User: The target is expansin from Vitis vinifera: MSEAAFAEIAGIHADIVPVQYRRVKCHRNGGMRFTVSGNSHYYQVLITNVGLDGEVVAVKVKGSRTGWIPMARNWGQIWQCNINLEGQPLSFEVTTSSGKTLTSYNVASGNWRFGQTFEGKQF
The starting nanobody, numbered sequentially, is: QVQLQESGGGLVQPGGSLRLSCAASGSLSSFLLVGWYRQAPGKQREQVATIDKYGDTHYADSVKGRFTISRDNAKNTVYLQMNSLKPEDTAVYYCNAWILRNGMLVPTSWGQGTQVTVSS

Modelled complex:
């Protein structure tokens, strides 16, 4: 902390730590999180901890035996498809509203189970 | 079945503040993601802010820096602190959650919401 910046801004003594100098809890620690859910006929992914560069507007999933499959947004941060992905390592391509795209290859290993959360890359 | 109840809405002047509460009938620890959403008359419901079970948050661009989402697991409540309110924030605010059940993500039911009106 470069001295008591809050005290400089508000004229308050250096022992006061302004809110903007605390470690911002909404800053992204670690990679994007992918929670894989569903059943053998219906695959969902919840994507959280996405960097501050924008809102997710498109998602594709790839299994080892598939090409890139565009996922449909359910609502909020849930994406889904009906293509069989069981037993396959999963990769995800995430596109933000700013147009940036980031691919996390094989983020879920071939022994993944529904309900597990995996960490991918981060913007 | 876990239910969510919104409260804390009201009438405020521009620049004012409100804190909304989303109280769960069960433990918040079972909720993978909790969110606040809003719907103005004649418009689609839009996501305002979310918080996951790890405490990571996301905000719509229109509310960044003004709104803060937080959770209190002891009270089974998620809060939306709304500062520097503008007339365009006028809407019914809803909370909703995603629960992981038997490997499937399941949303909670939508409640009646709580009205926020920002007007002079």
């Amino acid at each position: 902390m470069s001295e008591a910046a809050f005290a400089e801004i508000a004229g308050i003594h250096a022992d006061i730590v302004p809110v903007q100098y605390r470690r911002v809890k909404c800053h992204r620690n670690g990679g994007m999180r992918f929670t894989v859910s569903g059943n053998s006929h219906y695959y969902q992914v919840l994507i959280t901890n996405v960097g501050l560069d924008g809102e997710v507007v498109a998602v594709k999933v790839k299994g080892s035996r598939t090409g890139w499959i565009p996922m449909a947004r359910n609502w909020g941060q849930i994406w889904q498809c009906n293509i069989n992905l069981e037993g396959q390592p999963l990769s995800f391509e995430v596109t933000t509203s700013s147009g940036k795209t980031l691919t996390s290859y094989n983020v879920a290993s071939g022994n993944w189970r529904f309900g597990q959360t995996f960490e991918g890359k981060q913007f | 079945q876990v239910q969510l109840q919104e409260s804390g809405g009201g009438l405020v002047q521009p620049g004012g503040s409100l804190r909304l509460s989303c109280a769960a009938s069960g433990s918040l620890s079972s909720f993978l993601l909790v969110g606040w959403y809003r719907q103005a008359p004649g418009k689609q419901r839009e996501q305002v802010a979310t918080i996951d079970k790890y405490g990571d948050t996301h905000y719509a661009d229109s509310v960044k820096g003004r709104f803060t989402i937080s959770r209190d697991n002891a009270k089974n409540t998620v809060y939306l602190q709304m500062n520097s309110l503008k007339p365009e924030d006028t809407a019914v605010y809803y909370c909703n959650a995603w629960i992981l059940r038997n490997g499937m993500l399941v949303p909670t039911s939508w409640g009646q919401g709580t009205q926020v009106t920002v007007s002079s």

Advisor: All structures and outcomes here are model predictions, untested by experiment.

User: The binder's L100, in CDR3, rests against target G115. Should L100M go into the affinity-maturation round?

Advisor: Optional; predicted binding seems unaffected. Methionine keeps that contact and reaches target S37, while binder D56 meets target N49 in a shifted pose. One hydrophobic side chain apparently serves as well as the other. The start remains the running best.

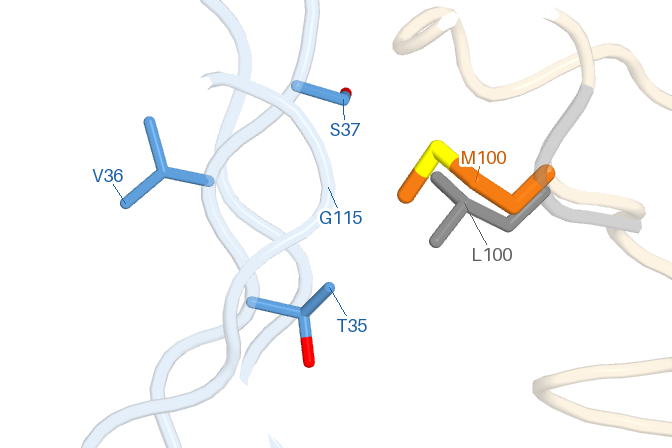
L100M near target S37 and G115, with the old side chain gray, the new one orange and target residues blue. Here and below, any dashes link polar atoms that lie close in one sampled model; the description keeps to bonds found in a majority of the models.

User: In CDR2, D56 forms a salt bridge with target R33. Any binding benefit from D56Q?

Advisor: None. It's a large predicted liability, and is dropped. The variant has no reliable pose, so glutamine may simply fail to make up for the lost salt bridge.

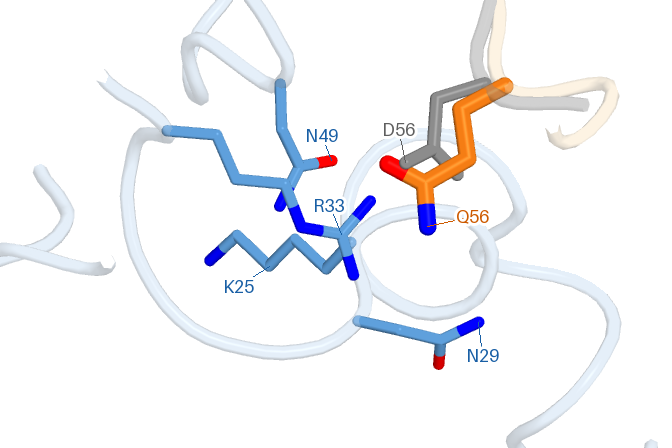
D56Q near target R33 and N49.

User: The binder's L33 touches target L46 and Q77, and its N96 touches target W75. Real talk, is L33Y with N96W bad news for binding?

Advisor: Yes, predicted binding suffers badly, and neither is kept. No convincing pose emerges. Two bulky rings may crowd the interface, though either alone could be responsible.

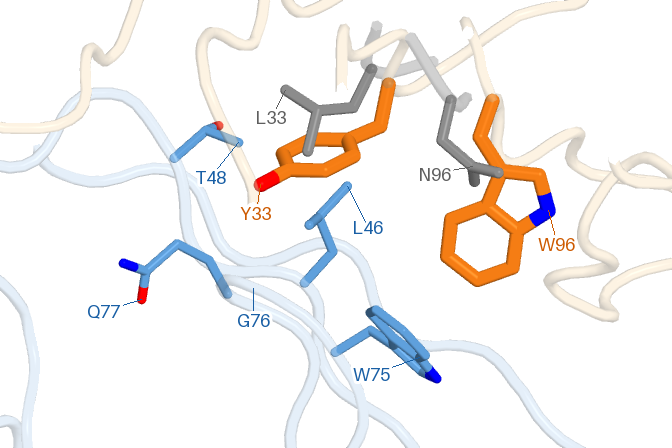
L33Y and N96W near target L46, W75 and Q77.

User: In CDR1, L32 lies against target T35 and L46. By your best estimate, does L32Q strengthen, weaken or preserve binding?

Advisor: Strengthens, by this estimate. Glutamine keeps both contacts and adds a hydrogen bond to T35, probably because its amide suits the threonine hydroxyl. The pose shifts, bringing binder D56 against target N49. This variant becomes the running best.

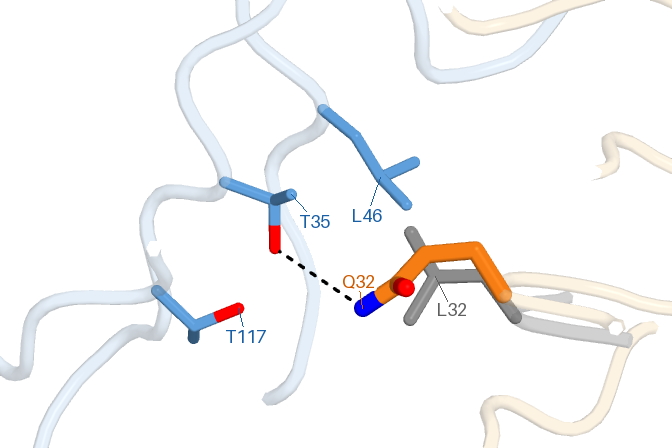
L32Q near target T35 and L46.

User: Binder D56 now contacts target R33 and N49, and binder L105 touches target S37. Should D56N with L105D go into the maturation round?

Advisor: No; the pair seems to undermine predicted binding severely, leaving no trustworthy pose. It removes a salt bridge and puts a charge where leucine packs, and either could be costly.

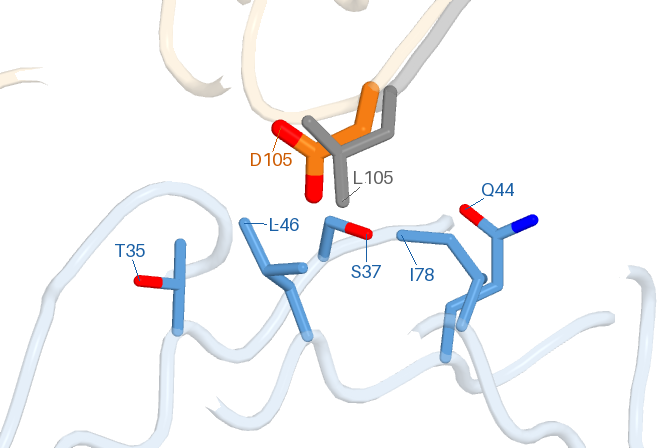
L105D laid onto the earlier design's pose, near target S37, L46 and I78.

User: Binder T57 hydrogen-bonds through its backbone to target R28, while binder V106 has no lasting target contact. Any benefit from T57Y with V106E?

Advisor: Yes, a predicted benefit, and both join L32Q in the running best. The pose shifts, but Y57 keeps the same backbone bond and E106 also lacks a steady partner. These contacts don't explain the gain, and neither substitution can be credited alone.

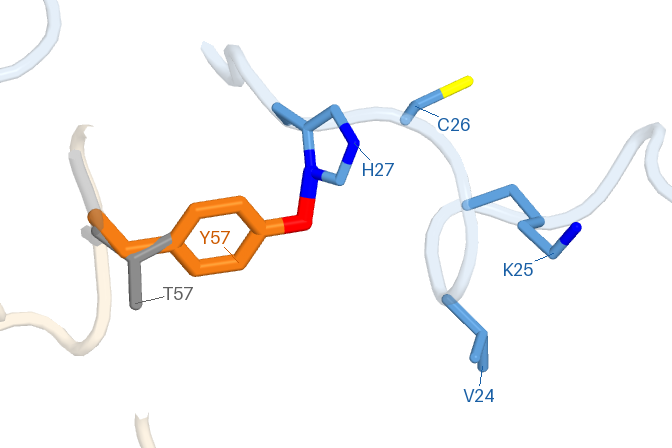
T57Y near target V24, K25, C26 and H27.

User: Binder G103 shares a backbone-to-backbone hydrogen bond with target G38. Is G103R bad news?

Advisor: No, the prediction is neutral news, so the running best stands. The bond survives and arginine packs against target F114. That gain may be offset by the nearby positive charge of target R113, and by binder L105 leaving target L46 as the pose moves.

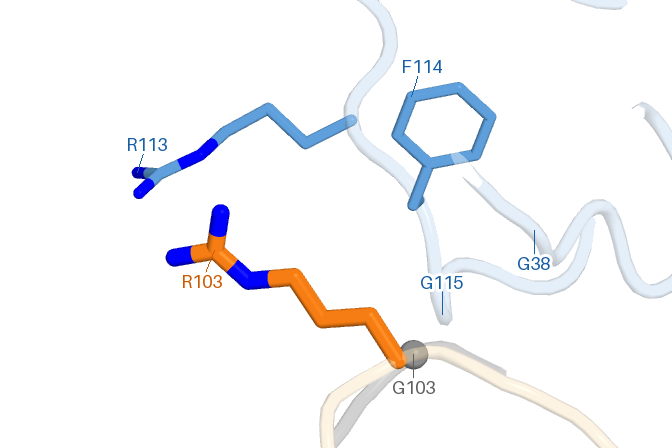
G103R near target G38, R113 and F114.

User: Binder L100 touches target G115, and binder G103 bonds to target G38. What's your estimate for L100S with G103L?

Advisor: The pair weakens predicted binding and is dropped. L103 keeps the backbone bond and reaches target F114, but S100 holds no steady contact. In the altered pose, binder W98 gains target N74 while binder Q32 loses target T35 and L46. Since methionine is tolerated at 100 and arginine at 103, serine's small size is a plausible but unisolated cause.

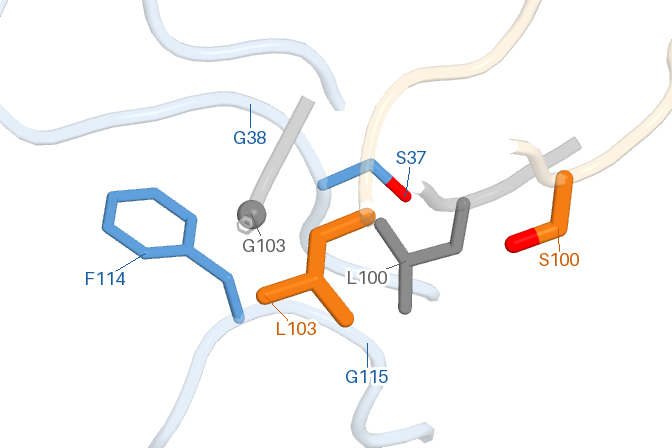
L100S and G103L near target G38, F114 and G115.

User: Binder Q32 hydrogen-bonds to target T35 and touches target L46. Should the reversion Q32L go into the maturation round?

Advisor: No; it seems to undermine binding heavily in the model. Leucine still touches both residues but cannot make the hydrogen bond, and the shifted pose also loses a bond from binder Q47 to target Q77. This supports a polar partner for T35, and Q32 stays.

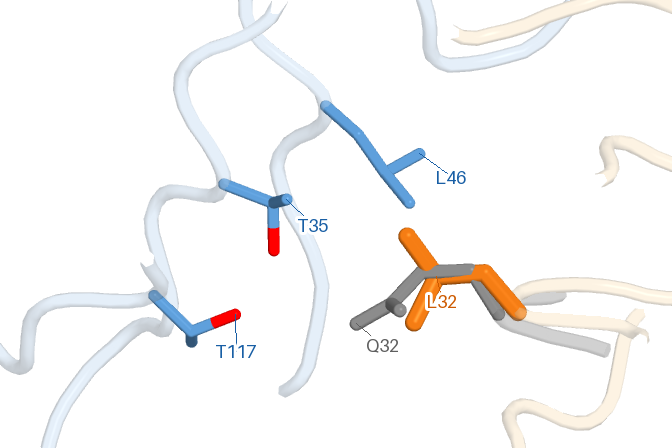
Q32L near target T35 and L46.

User: Binder Y54 lies against target R33 and T117, and binder L105 against target S37 and L46. Any benefit from Y54H with L105H?

Advisor: None. The pair is a large predicted liability and is discarded. H54 keeps only R33. H105 gives up L46, touches target T35, S37 and I78, and hydrogen-bonds to S37 and, through the backbone, target Q44. The pose shifts and binder Q32 loses its contacts, which may outweigh those additions.

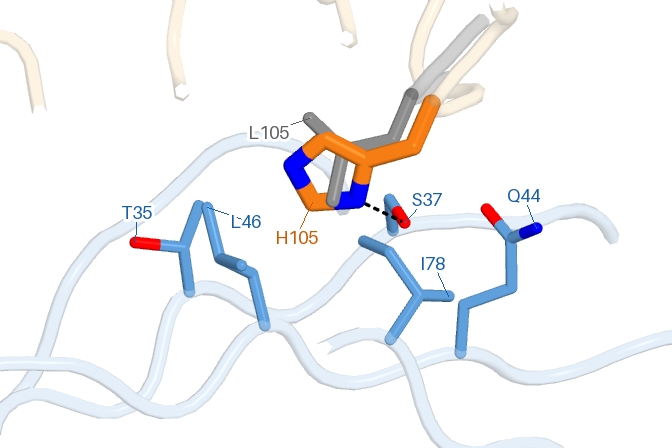
L105H near target T35, S37, Q44, L46 and I78.

User: Binder N96 touches target W75, and binder L105 touches target S37 and L46. Is N96K with L105I bad news?

Advisor: Yes, modelled binding suffers greatly, so neither is kept. K96 only grazes W75. I105 keeps leucine's contacts and adds target T35 and I78, but the pose moves and binder Q32 again loses its hold. A new side chain at 105 may compete with Q32 for T35, though the lysine could also be responsible.

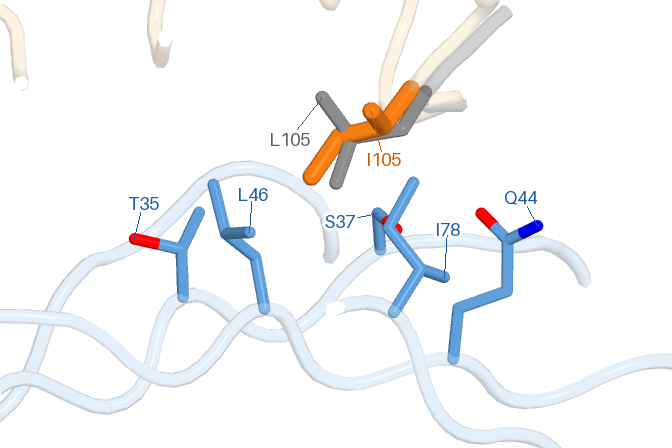
L105I near target T35, S37, L46 and I78.

User: Binder L33 sits against target L46 and Q77. Does L33A strengthen, weaken or preserve binding?

Advisor: Weakens it sharply, by this estimate, so L33 stays. No dependable pose is found. Alanine is probably too short to fill that space, and the earlier tyrosine pairing hints that extra bulk may not fit either.

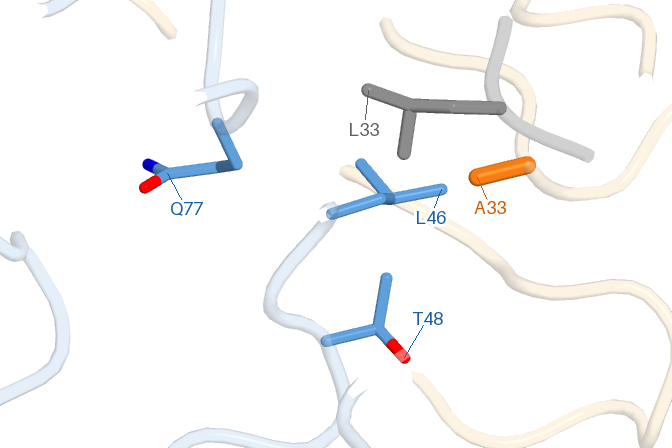
L33A near target L46, T48 and Q77.

User: Back to binder Q32, with its bond to target T35 and contact with target L46. Should Q32I go into the maturation round?

Advisor: No; it seems to undermine predicted binding. The pose shifts and isoleucine touches only L46. Like leucine, it offers the T35 hydroxyl no partner, which likely explains why glutamine does better.

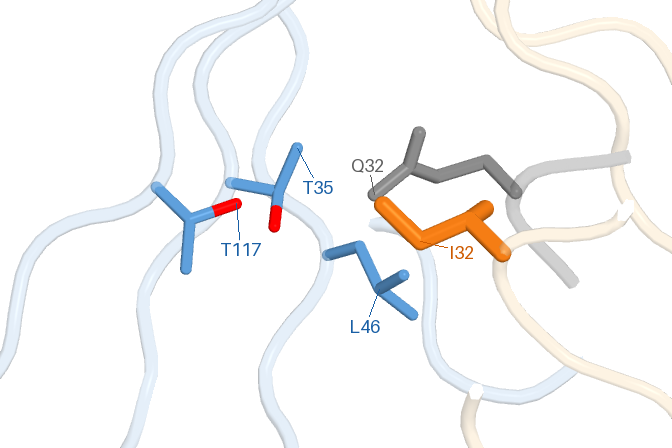
Q32I near target T35 and L46.

User: Binder D56 pairs with target R33 and touches target N49. Any benefit from D56Y?

Advisor: No predicted benefit, no harm, so the running best keeps D56. Tyrosine hydrogen-bonds to R33 and packs against it and N49, while binder Y54 loses R33 in the shifted pose. A negative charge thus looks dispensable: the ring and hydroxyl may compensate where glutamine does not.

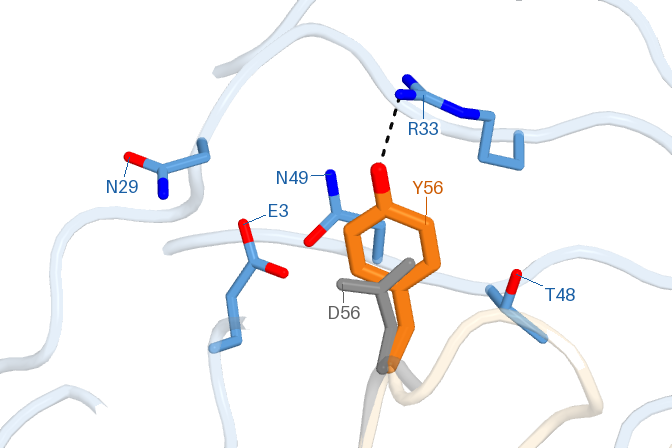
D56Y near target R33 and N49, with the old binder laid onto the new pose.

User: Binder H58 touches target G54 and E55, and binder M104 touches target G38, N39 and Y42. Is H58A with M104Q bad news?

Advisor: Yes, predicted binding suffers, and the pair is dropped. With the pose shifted, A58 merely brushes target R28 and Q104 keeps only G38. Lost packing at either site could explain it.

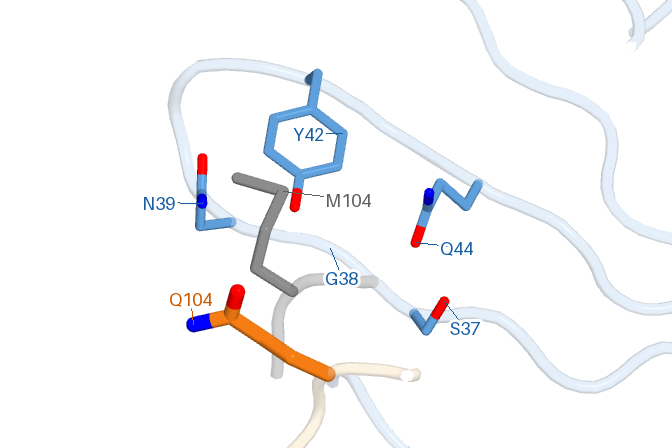
M104Q near target G38, N39 and Y42.

User: Which design is best overall, and what does this target want?

Advisor: The best carries L32Q, T57Y and V106E, and is predicted to bind far better than the start, with a confidently modelled interface: QVQLQESGGGLVQPGGSLRLSCAASGSLSSFQLVGWYRQAPGKQREQVATIDKYGDYHYADSVKGRFTISRDNAKNTVYLQMNSLKPEDTAVYYCNAWILRNGMLEPTSWGQGTQVTVSS

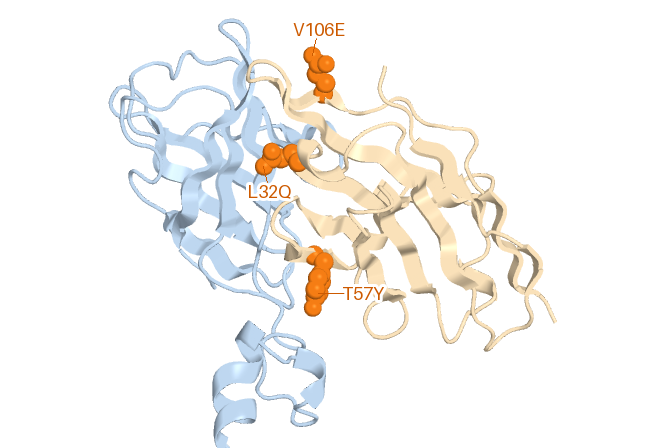
The final complex, with the target pale blue, the binder pale orange and side chains that differ from the start as orange spheres.

The predictions favor glutamine at binder position 32, hydrogen-bonding to target T35, beside leucine at 33 against target L46 and Q77. Target R33 is met by binder D52, Y54 and D56, with tyrosine an acceptable alternative at 56. Target W75 is surrounded by binder Y37, N96, W98, P107 and W110, while binder Q47 and T50 hydrogen-bond to target Q77.

Leucine or methionine suits binder position 100. Positions 57 and 103 bond through the backbone and accept larger side chains, with Y57 favored alongside E106. Binder H58, N96, M104 and L105 look worth keeping, though each is changed only in pairs.

The predictions argue against leucine or isoleucine at binder position 32, alanine at 33, glutamine at 56, and substitutions that gain local contacts while pulling Q32 off target T35.